Side-chain replacements in a minibinder against a ComEA family protein

The target was a ComEA family DNA-binding protein from Cellvibrionales, possibly a single domain of it: MGLMVMCFGALPMTSFAETPVNINLATAESLAEALEGVGLAKATRIIEYREAYGPFEQIEELASVQGIGQATIDKNRDVIRLQ

The starting design was a helical minibinder of 94 residues: SAEERFSPAERRIYRRAMEIIERIRELYRGRGGSFAEILEGWREVRRELEGLSLDELRRLVEALEAVAEESEGQDKAMILLLIKIAKRVIRAAA

Predicted complex (target, then binder):
Amino acid sequence: MGLMVMCFGALPMTSFAETPVNINLATAESLAEALEGVGLAKATRIIEYREAYGPFEQIEELASVQGIGQATIDKNRDVIRLQ
Amino acid sequence: SAEERFSPAERRIYRRAMEIIERIRELYRGRGGSFAEILEGWREVRRELEGLSLDELRRLVEALEAVAEESEGQDKAMILLLIKIAKRVIRAAA
């Protein structure tokens, strides 16, 4: 007795295990939750940056935020969105 | 190098921009990191840029974009922010 194996083409929808975040729109709380190595204090500085200088146009601008370095940017590159 | 492509006038403006960035870099390095002090430093940068003509500002942006392509890390980030501020000054004056 063979069981019929149903080949169902549903892929897991786990591609967002690390939730993407729009750094130009997100709240400080959302930034702190989504960005590894970014707590609420650093997230608040991100908000203050975009209020002072306008929206981020490139991810590399994040290194102008005090306490955010290249290592933090690199580990979060895949979840950071500008739009 | 990006500087070899500059006219004498562009080189003077580029050198002024690099002096500004070095002053800001010292704020990040030597102060224990008050965010308010860094913001004030960038406000002073904006005031200096507002003293330039539109032609000088546009040439400065072109020079800085070339330098940013050759830069990385925090140096690149500071150059990109300077470009953003310069472009906002251009838009405000146009």
């Amino acid at each position: 007795m063979g069981l019929m194996v149903m080949c169902f083409g549903a892929l897991p929808m786990t591609s967002f295990a690390e939730t993407p975040v729009n750094i130009n729109l997100a709240t400080a709380e959302s930034l702190a939750e989504a960005l590894e190595g970014v707590g609420l204090a650093k997230a608040t500085r991100i908000i203050e940056y975009r209020e002072a200088y306008g929206p981020f146009e490139q991810i590399e601008e994040l290194a102008s935020v005090q306490g955010i370095g290249q290592a933090t940017i690199d580990k979060n590159r895949d979840v950071i969105r500008l739009q | 190098s990006a500087e070899e492509r500059f006219s004498p006038a562009e080189r003077r403006i580029y050198r002024r921009a690099m002096e500004i960035i070095e002053r800001i870099r010292e704020l990040y390095r030597g102060r224990g990191g008050s965010f308010a002090e860094i913001l004030e430093g960038w406000r002073e940068v904006r005031r200096e840029l507002e003293g330039l003509s539109l032609d000088e500002l546009r040439r400065l942006v072109e020079a800085l974009e070339a330098v940013a392509e050759e830069s990385e890390g925090q140096d690149k980030a500071m150059i990109l922010l300077l470009i953003k501020i310069a472009k906002r000054v251009i838009r405000a004056a146009a």

The site ran from target R45 to about Q70. It comprised a helix bearing R45, E48, Y49 and Y53, a loop from G54 to Q58, a helical stretch from E60 to S64, and the loop holding Q66. The starting binder met it mainly with helices 2 and 4. All structures and outcomes described here were computed, and none was measured in an experiment. Each candidate was built on and compared with the template, meaning the best design up to that point.

The first candidate changed the binder's A to N at position 77, in helix 4. The alanine had nestled against target E61, A63 and S64, with a backbone hydrogen bond to S64. Predicted affinity was far lower. No reliable binding arrangement emerged, which suggested that a spot filled by a methyl group had no room for an amide.

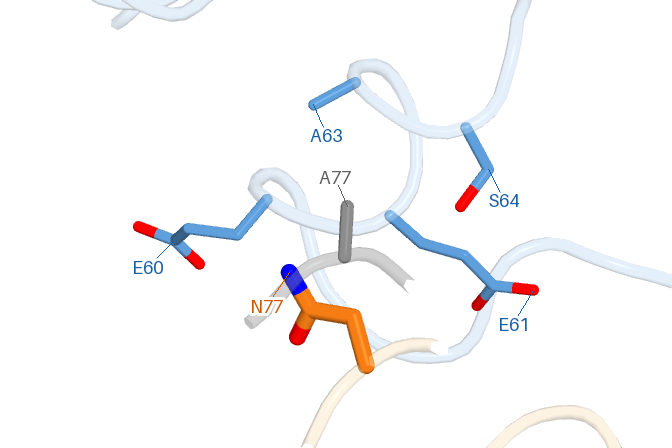
A to N at binder position 77 near target E60, E61, A63 and S64, with the old side chain gray, the new one orange and target residues blue. These views use one predicted model apiece and draw its polar contacts as dashes; the text follows the consensus of the predictions, so the two can differ.

Next came V to A at position 45, a helix 2 site with no lasting target contact. This candidate scored above the template and took its place. The alanine was also out of the target's reach, and binder L80 lost its contact with target E60, so the contacts did not explain the predicted gain. Alanine's preference for helices may have helped.

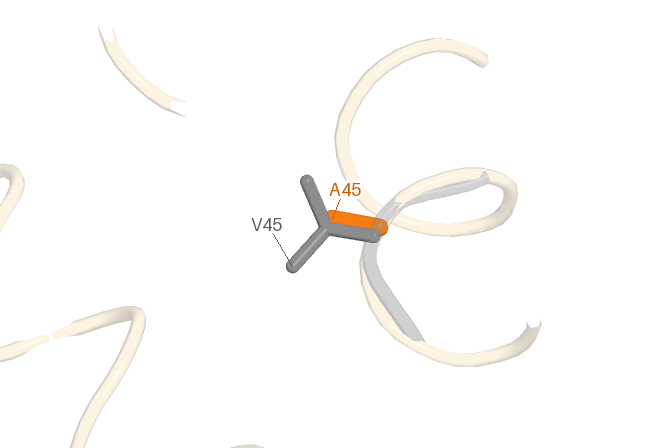
V to A at binder position 45, with no target residue near enough to draw.

In helix 1, Y to G at position 28 removed a side chain that had rested on target S64 and hydrogen-bonded to its backbone. The predicted loss was large. Glycine made no stable contact, and binder F35 and I38 lost their interactions with target Q66. The tyrosine probably both gripped the target and braced that part of the binder.

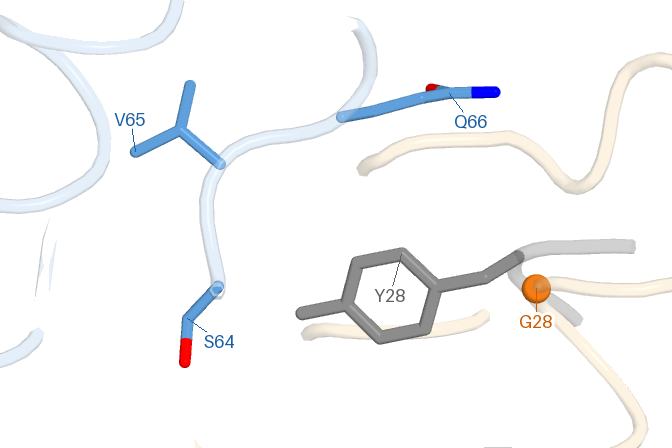
Y to G at binder position 28, beside target S64, V65 and Q66.

A to V at position 77 put a branched hydrocarbon where alanine had fitted against target E61, A63 and S64. It underperformed badly in silico. The complex could not be modelled with confidence, and since valine is nonpolar, size seemed a likelier obstacle than polarity.

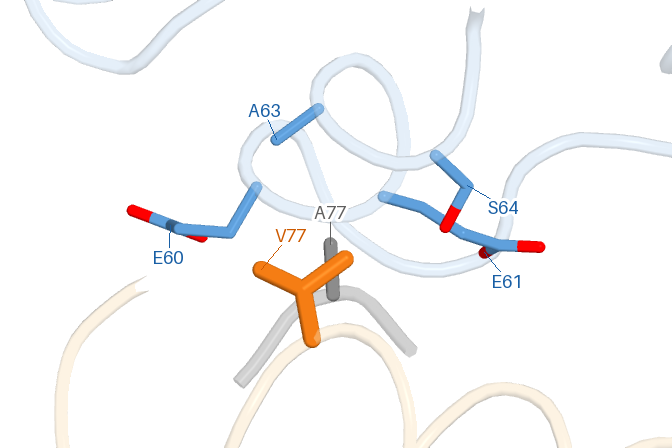
A to V at binder position 77, with target E60, E61, A63 and S64.

The same alanine, lying against target E61, A63 and S64, was then exchanged for a ring, A to H at position 77. The candidate scored far below the template. Again the docking was uncertain, consistent with a larger side chain holding helix 4 off the target.

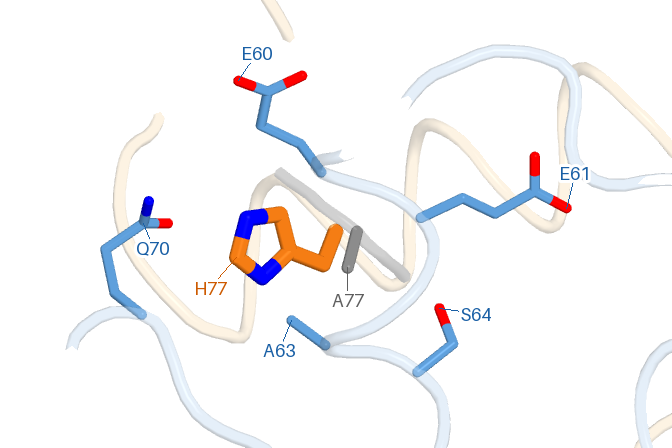
A to H at binder position 77, with target E60, E61, A63, S64 and Q70.

One candidate combined K to E at position 76 with A to Y at position 77. The lysine had only grazed target E60, while the alanine sat in its niche by E61, A63 and S64. Predicted affinity fell steeply. No dependable complex was found. Crowding by tyrosine and repulsion between the new glutamate and E60 were both plausible, but their effects could not be separated.

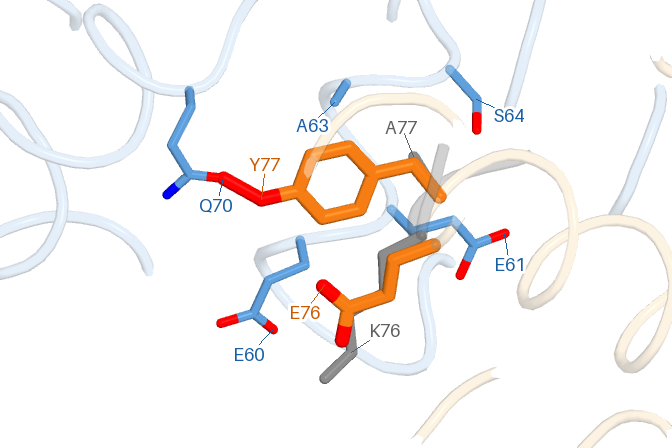
K to E at binder position 76 and A to Y at position 77, near target E60, E61, A63, S64 and Q70.

K to I at position 76 altered only the lysine that brushed target E60. A large predicted loss followed. Isoleucine brushed E60 too, but binder A77 no longer lay against target E61. A positive charge may have mattered beside these glutamates even with little direct contact, or the branched side chain may have shifted the helix.

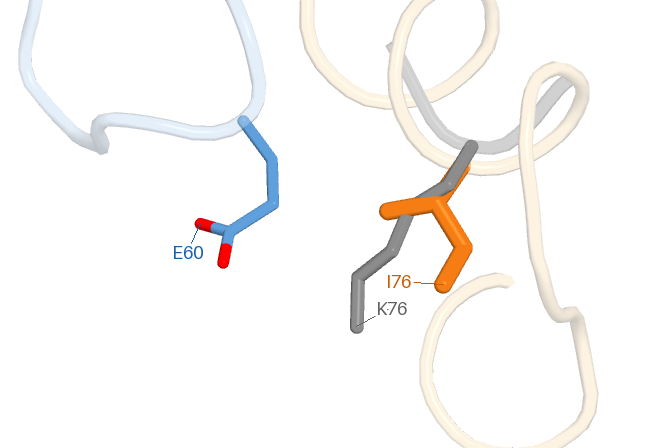
K to I at binder position 76, next to target E60.

In helix 2, F to N at position 35 replaced a ring that had leaned on target R45, E48 and Q66, at a residue whose backbone hydrogen-bonded to Q66. Predicted affinity was much higher, and the candidate became the template. Asparagine kept the R45 contact and the backbone bond while adding a hydrogen bond to E48. This charged patch apparently suited a small polar partner better than a hydrophobic ring.

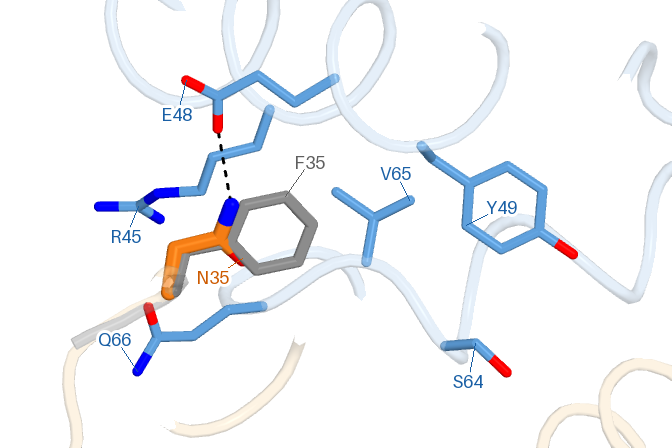
F to N at binder position 35, among target R45, E48, Y49, S64, V65 and Q66.

The neighbouring loop received S to T at position 34, where serine had just skimmed target Q66. Predicted affinity was essentially unchanged, and the template stayed. Threonine made the same marginal contact, so its extra methyl group seemed to have little to engage.

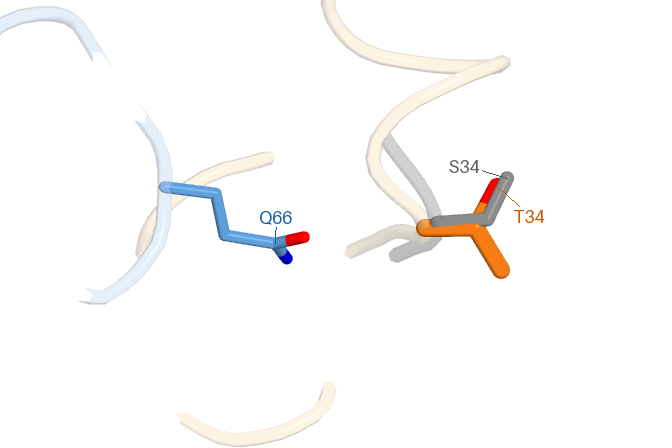
S to T at binder position 34, near target Q66.

L to Q at position 80 changed a helix 4 residue that had lain across target Q58 and E61. This candidate scored well below the template, by a wide margin. Glutamine hydrogen-bonded to Q58, but leucine's packing was gone, as were the contacts of binder K76 with E60 and A77 with E61. The new bond probably could not repay a looser fit along the helix.

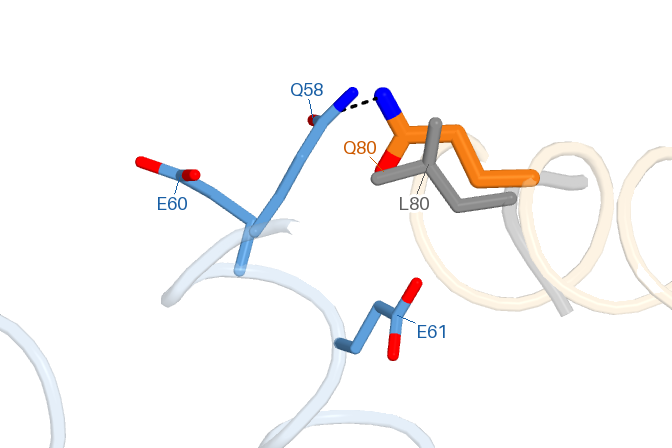
L to Q at binder position 80, facing target Q58, E60 and E61.

With Y in place of that leucine, L to Y at position 80, an aromatic ring was presented to target Q58 and E61. The result was a predicted loss, though a smaller one than with glutamine. Tyrosine lay on Q58 and E60 and missed E61. Both variants pointed to leucine's shape and its contact with E61 as useful features.

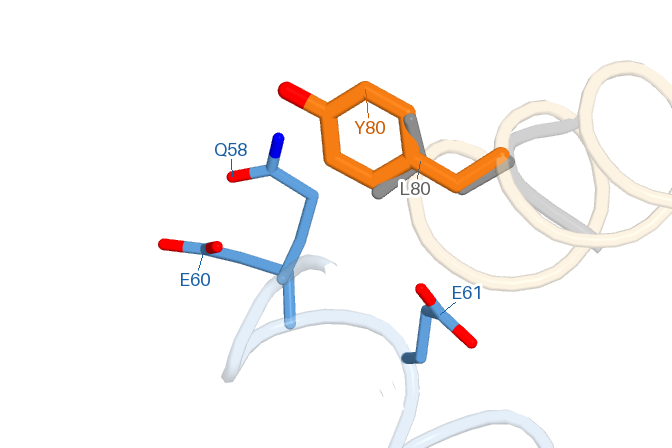
L to Y at binder position 80, facing target Q58, E60 and E61.

N to G at position 35 took away the side chain that touched target R45 and hydrogen-bonded to E48. It underperformed the template in silico. Glycine retained only a faint contact with Q66, without the backbone bond. Binder K84 gained a salt bridge to target E57 but lost its packing there and its bond to the G54 backbone. Asparagine's advantage over phenylalanine therefore seemed to involve its polar contact as well as its smaller size.

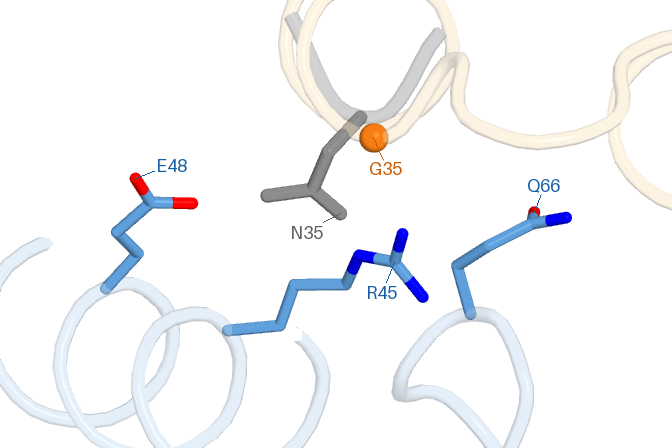
N to G at binder position 35, with target R45, E48 and Q66.

Another candidate paired L to M at position 39 with M to H at position 78. The leucine, in helix 2, had touched target Y53, and the methionine, in helix 4, had made a backbone hydrogen bond to S64. The pair outperformed the template in silico and was carried forward. M39 lay against target E48 instead of Y53. H78 kept the backbone bond and also packed against S64 and hydrogen-bonded to it through its side chain, while binder Q74 gained a bond to the A63 backbone. The richer polar network offered a possible reason, but neither replacement was tested alone.

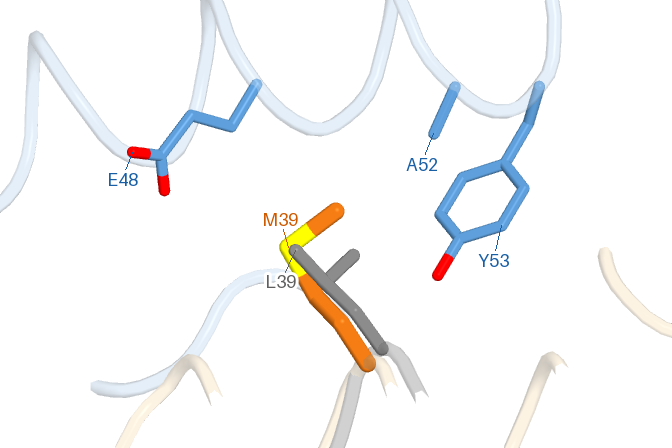
L to M at binder position 39, near target E48, A52 and Y53.

I to N at position 38 made a polar residue of the helix 2 isoleucine that supported target Q66. Predicted affinity was lower. Asparagine hardly reached Q66, binder H78 lost its hydrogen bonds to S64, and K84 lost its bond to the G54 backbone. Isoleucine's nonpolar bulk likely helped seat the wider interface.

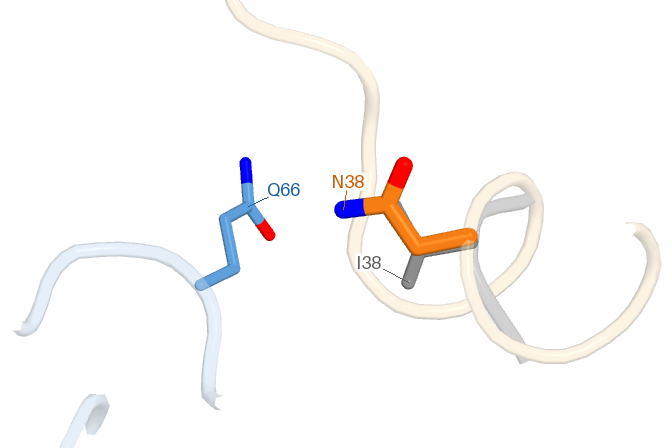
I to N at binder position 38, beside target Q66.

G to S at position 33 added a side chain to a loop residue whose backbone hydrogen-bonded to target Q66. The candidate scored level with the template and was not adopted. The bond persisted, as was reasonable for a contact made by the main chain.

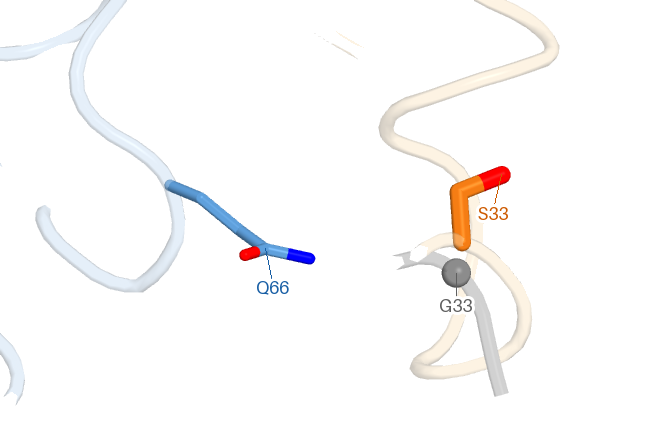
G to S at binder position 33, beside target Q66.

In helix 3, R to N at position 59 involved a residue with no persistent target contact. There was no appreciable predicted gain or loss, so arginine remained. Asparagine likewise stayed clear of the interface.

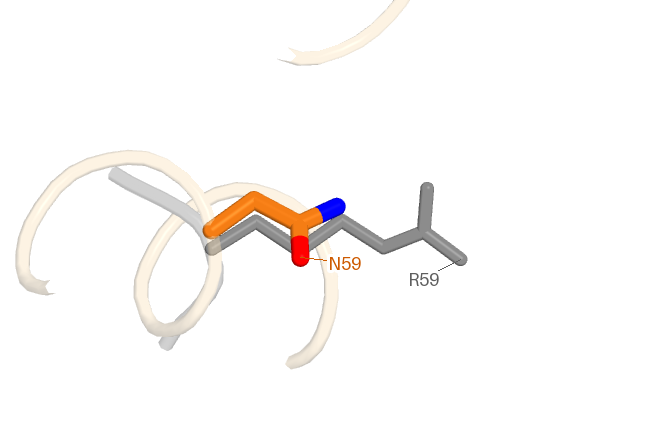
R to N at binder position 59, with no target residue within drawing range.

R to E at position 31, in a loop, was tried together with A to K at position 93, in helix 4. Neither original residue had engaged the target consistently. The candidate performed about as well as the template in silico, and the template stood. The new residues made no lasting contacts either, which probably explained the indifference.

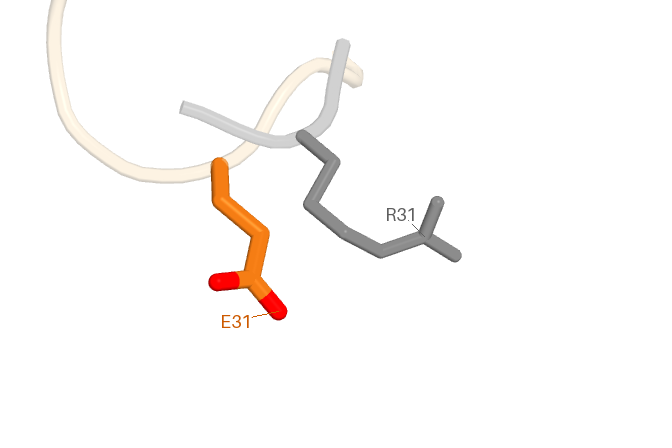
R to E at binder position 31, with no target residue close enough to show.

The best design carried V to A at position 45, F to N at position 35, L to M at position 39 and M to H at position 78. Its predicted affinity was far above that of the start, and its interface was modelled with confidence: SAEERFSPAERRIYRRAMEIIERIRELYRGRGGSNAEIMEGWREARRELEGLSLDELRRLVEALEAVAEESEGQDKAHILLLIKIAKRVIRAAA

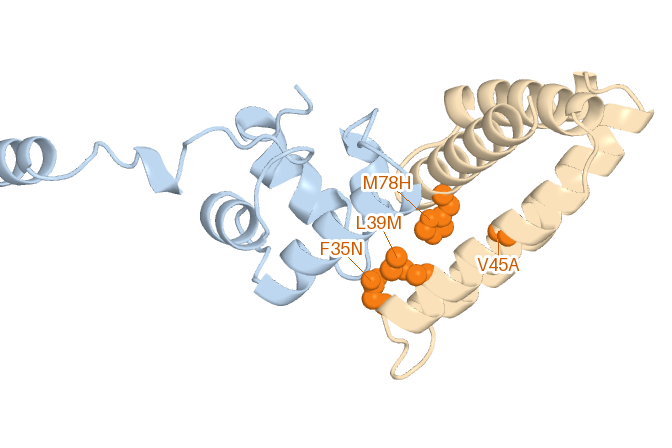
The whole final complex, with the target pale blue, the binder pale orange and side chains that differ from the start as orange spheres.

Against this target, the predictions favored a close fit of helix 4 along the stretch from Q58 to S64. That meant alanine at binder position 77, leucine at 80, and lysine at 76 near target E60. Around target S64 and Q66, they favored tyrosine at binder position 28 and nonpolar isoleucine at 38, with a backbone bond from position 33 that either glycine or serine could supply. Facing target R45 and E48, a small hydrogen-bonding side chain, asparagine at 35, did best. M39 and H78 were favored as a pair. Binder W42, L81, I85 and R88 covered target Y53, and K84 tied the G54 and P55 backbone to a salt bridge with E61, although none of these was varied. The predictions disfavored every larger residue tried at 77, glycine at 28 or 35, loss of the lysine at 76, an aromatic ring at 35 or 80, and amides in place of the aliphatic side chains at 38 and 80.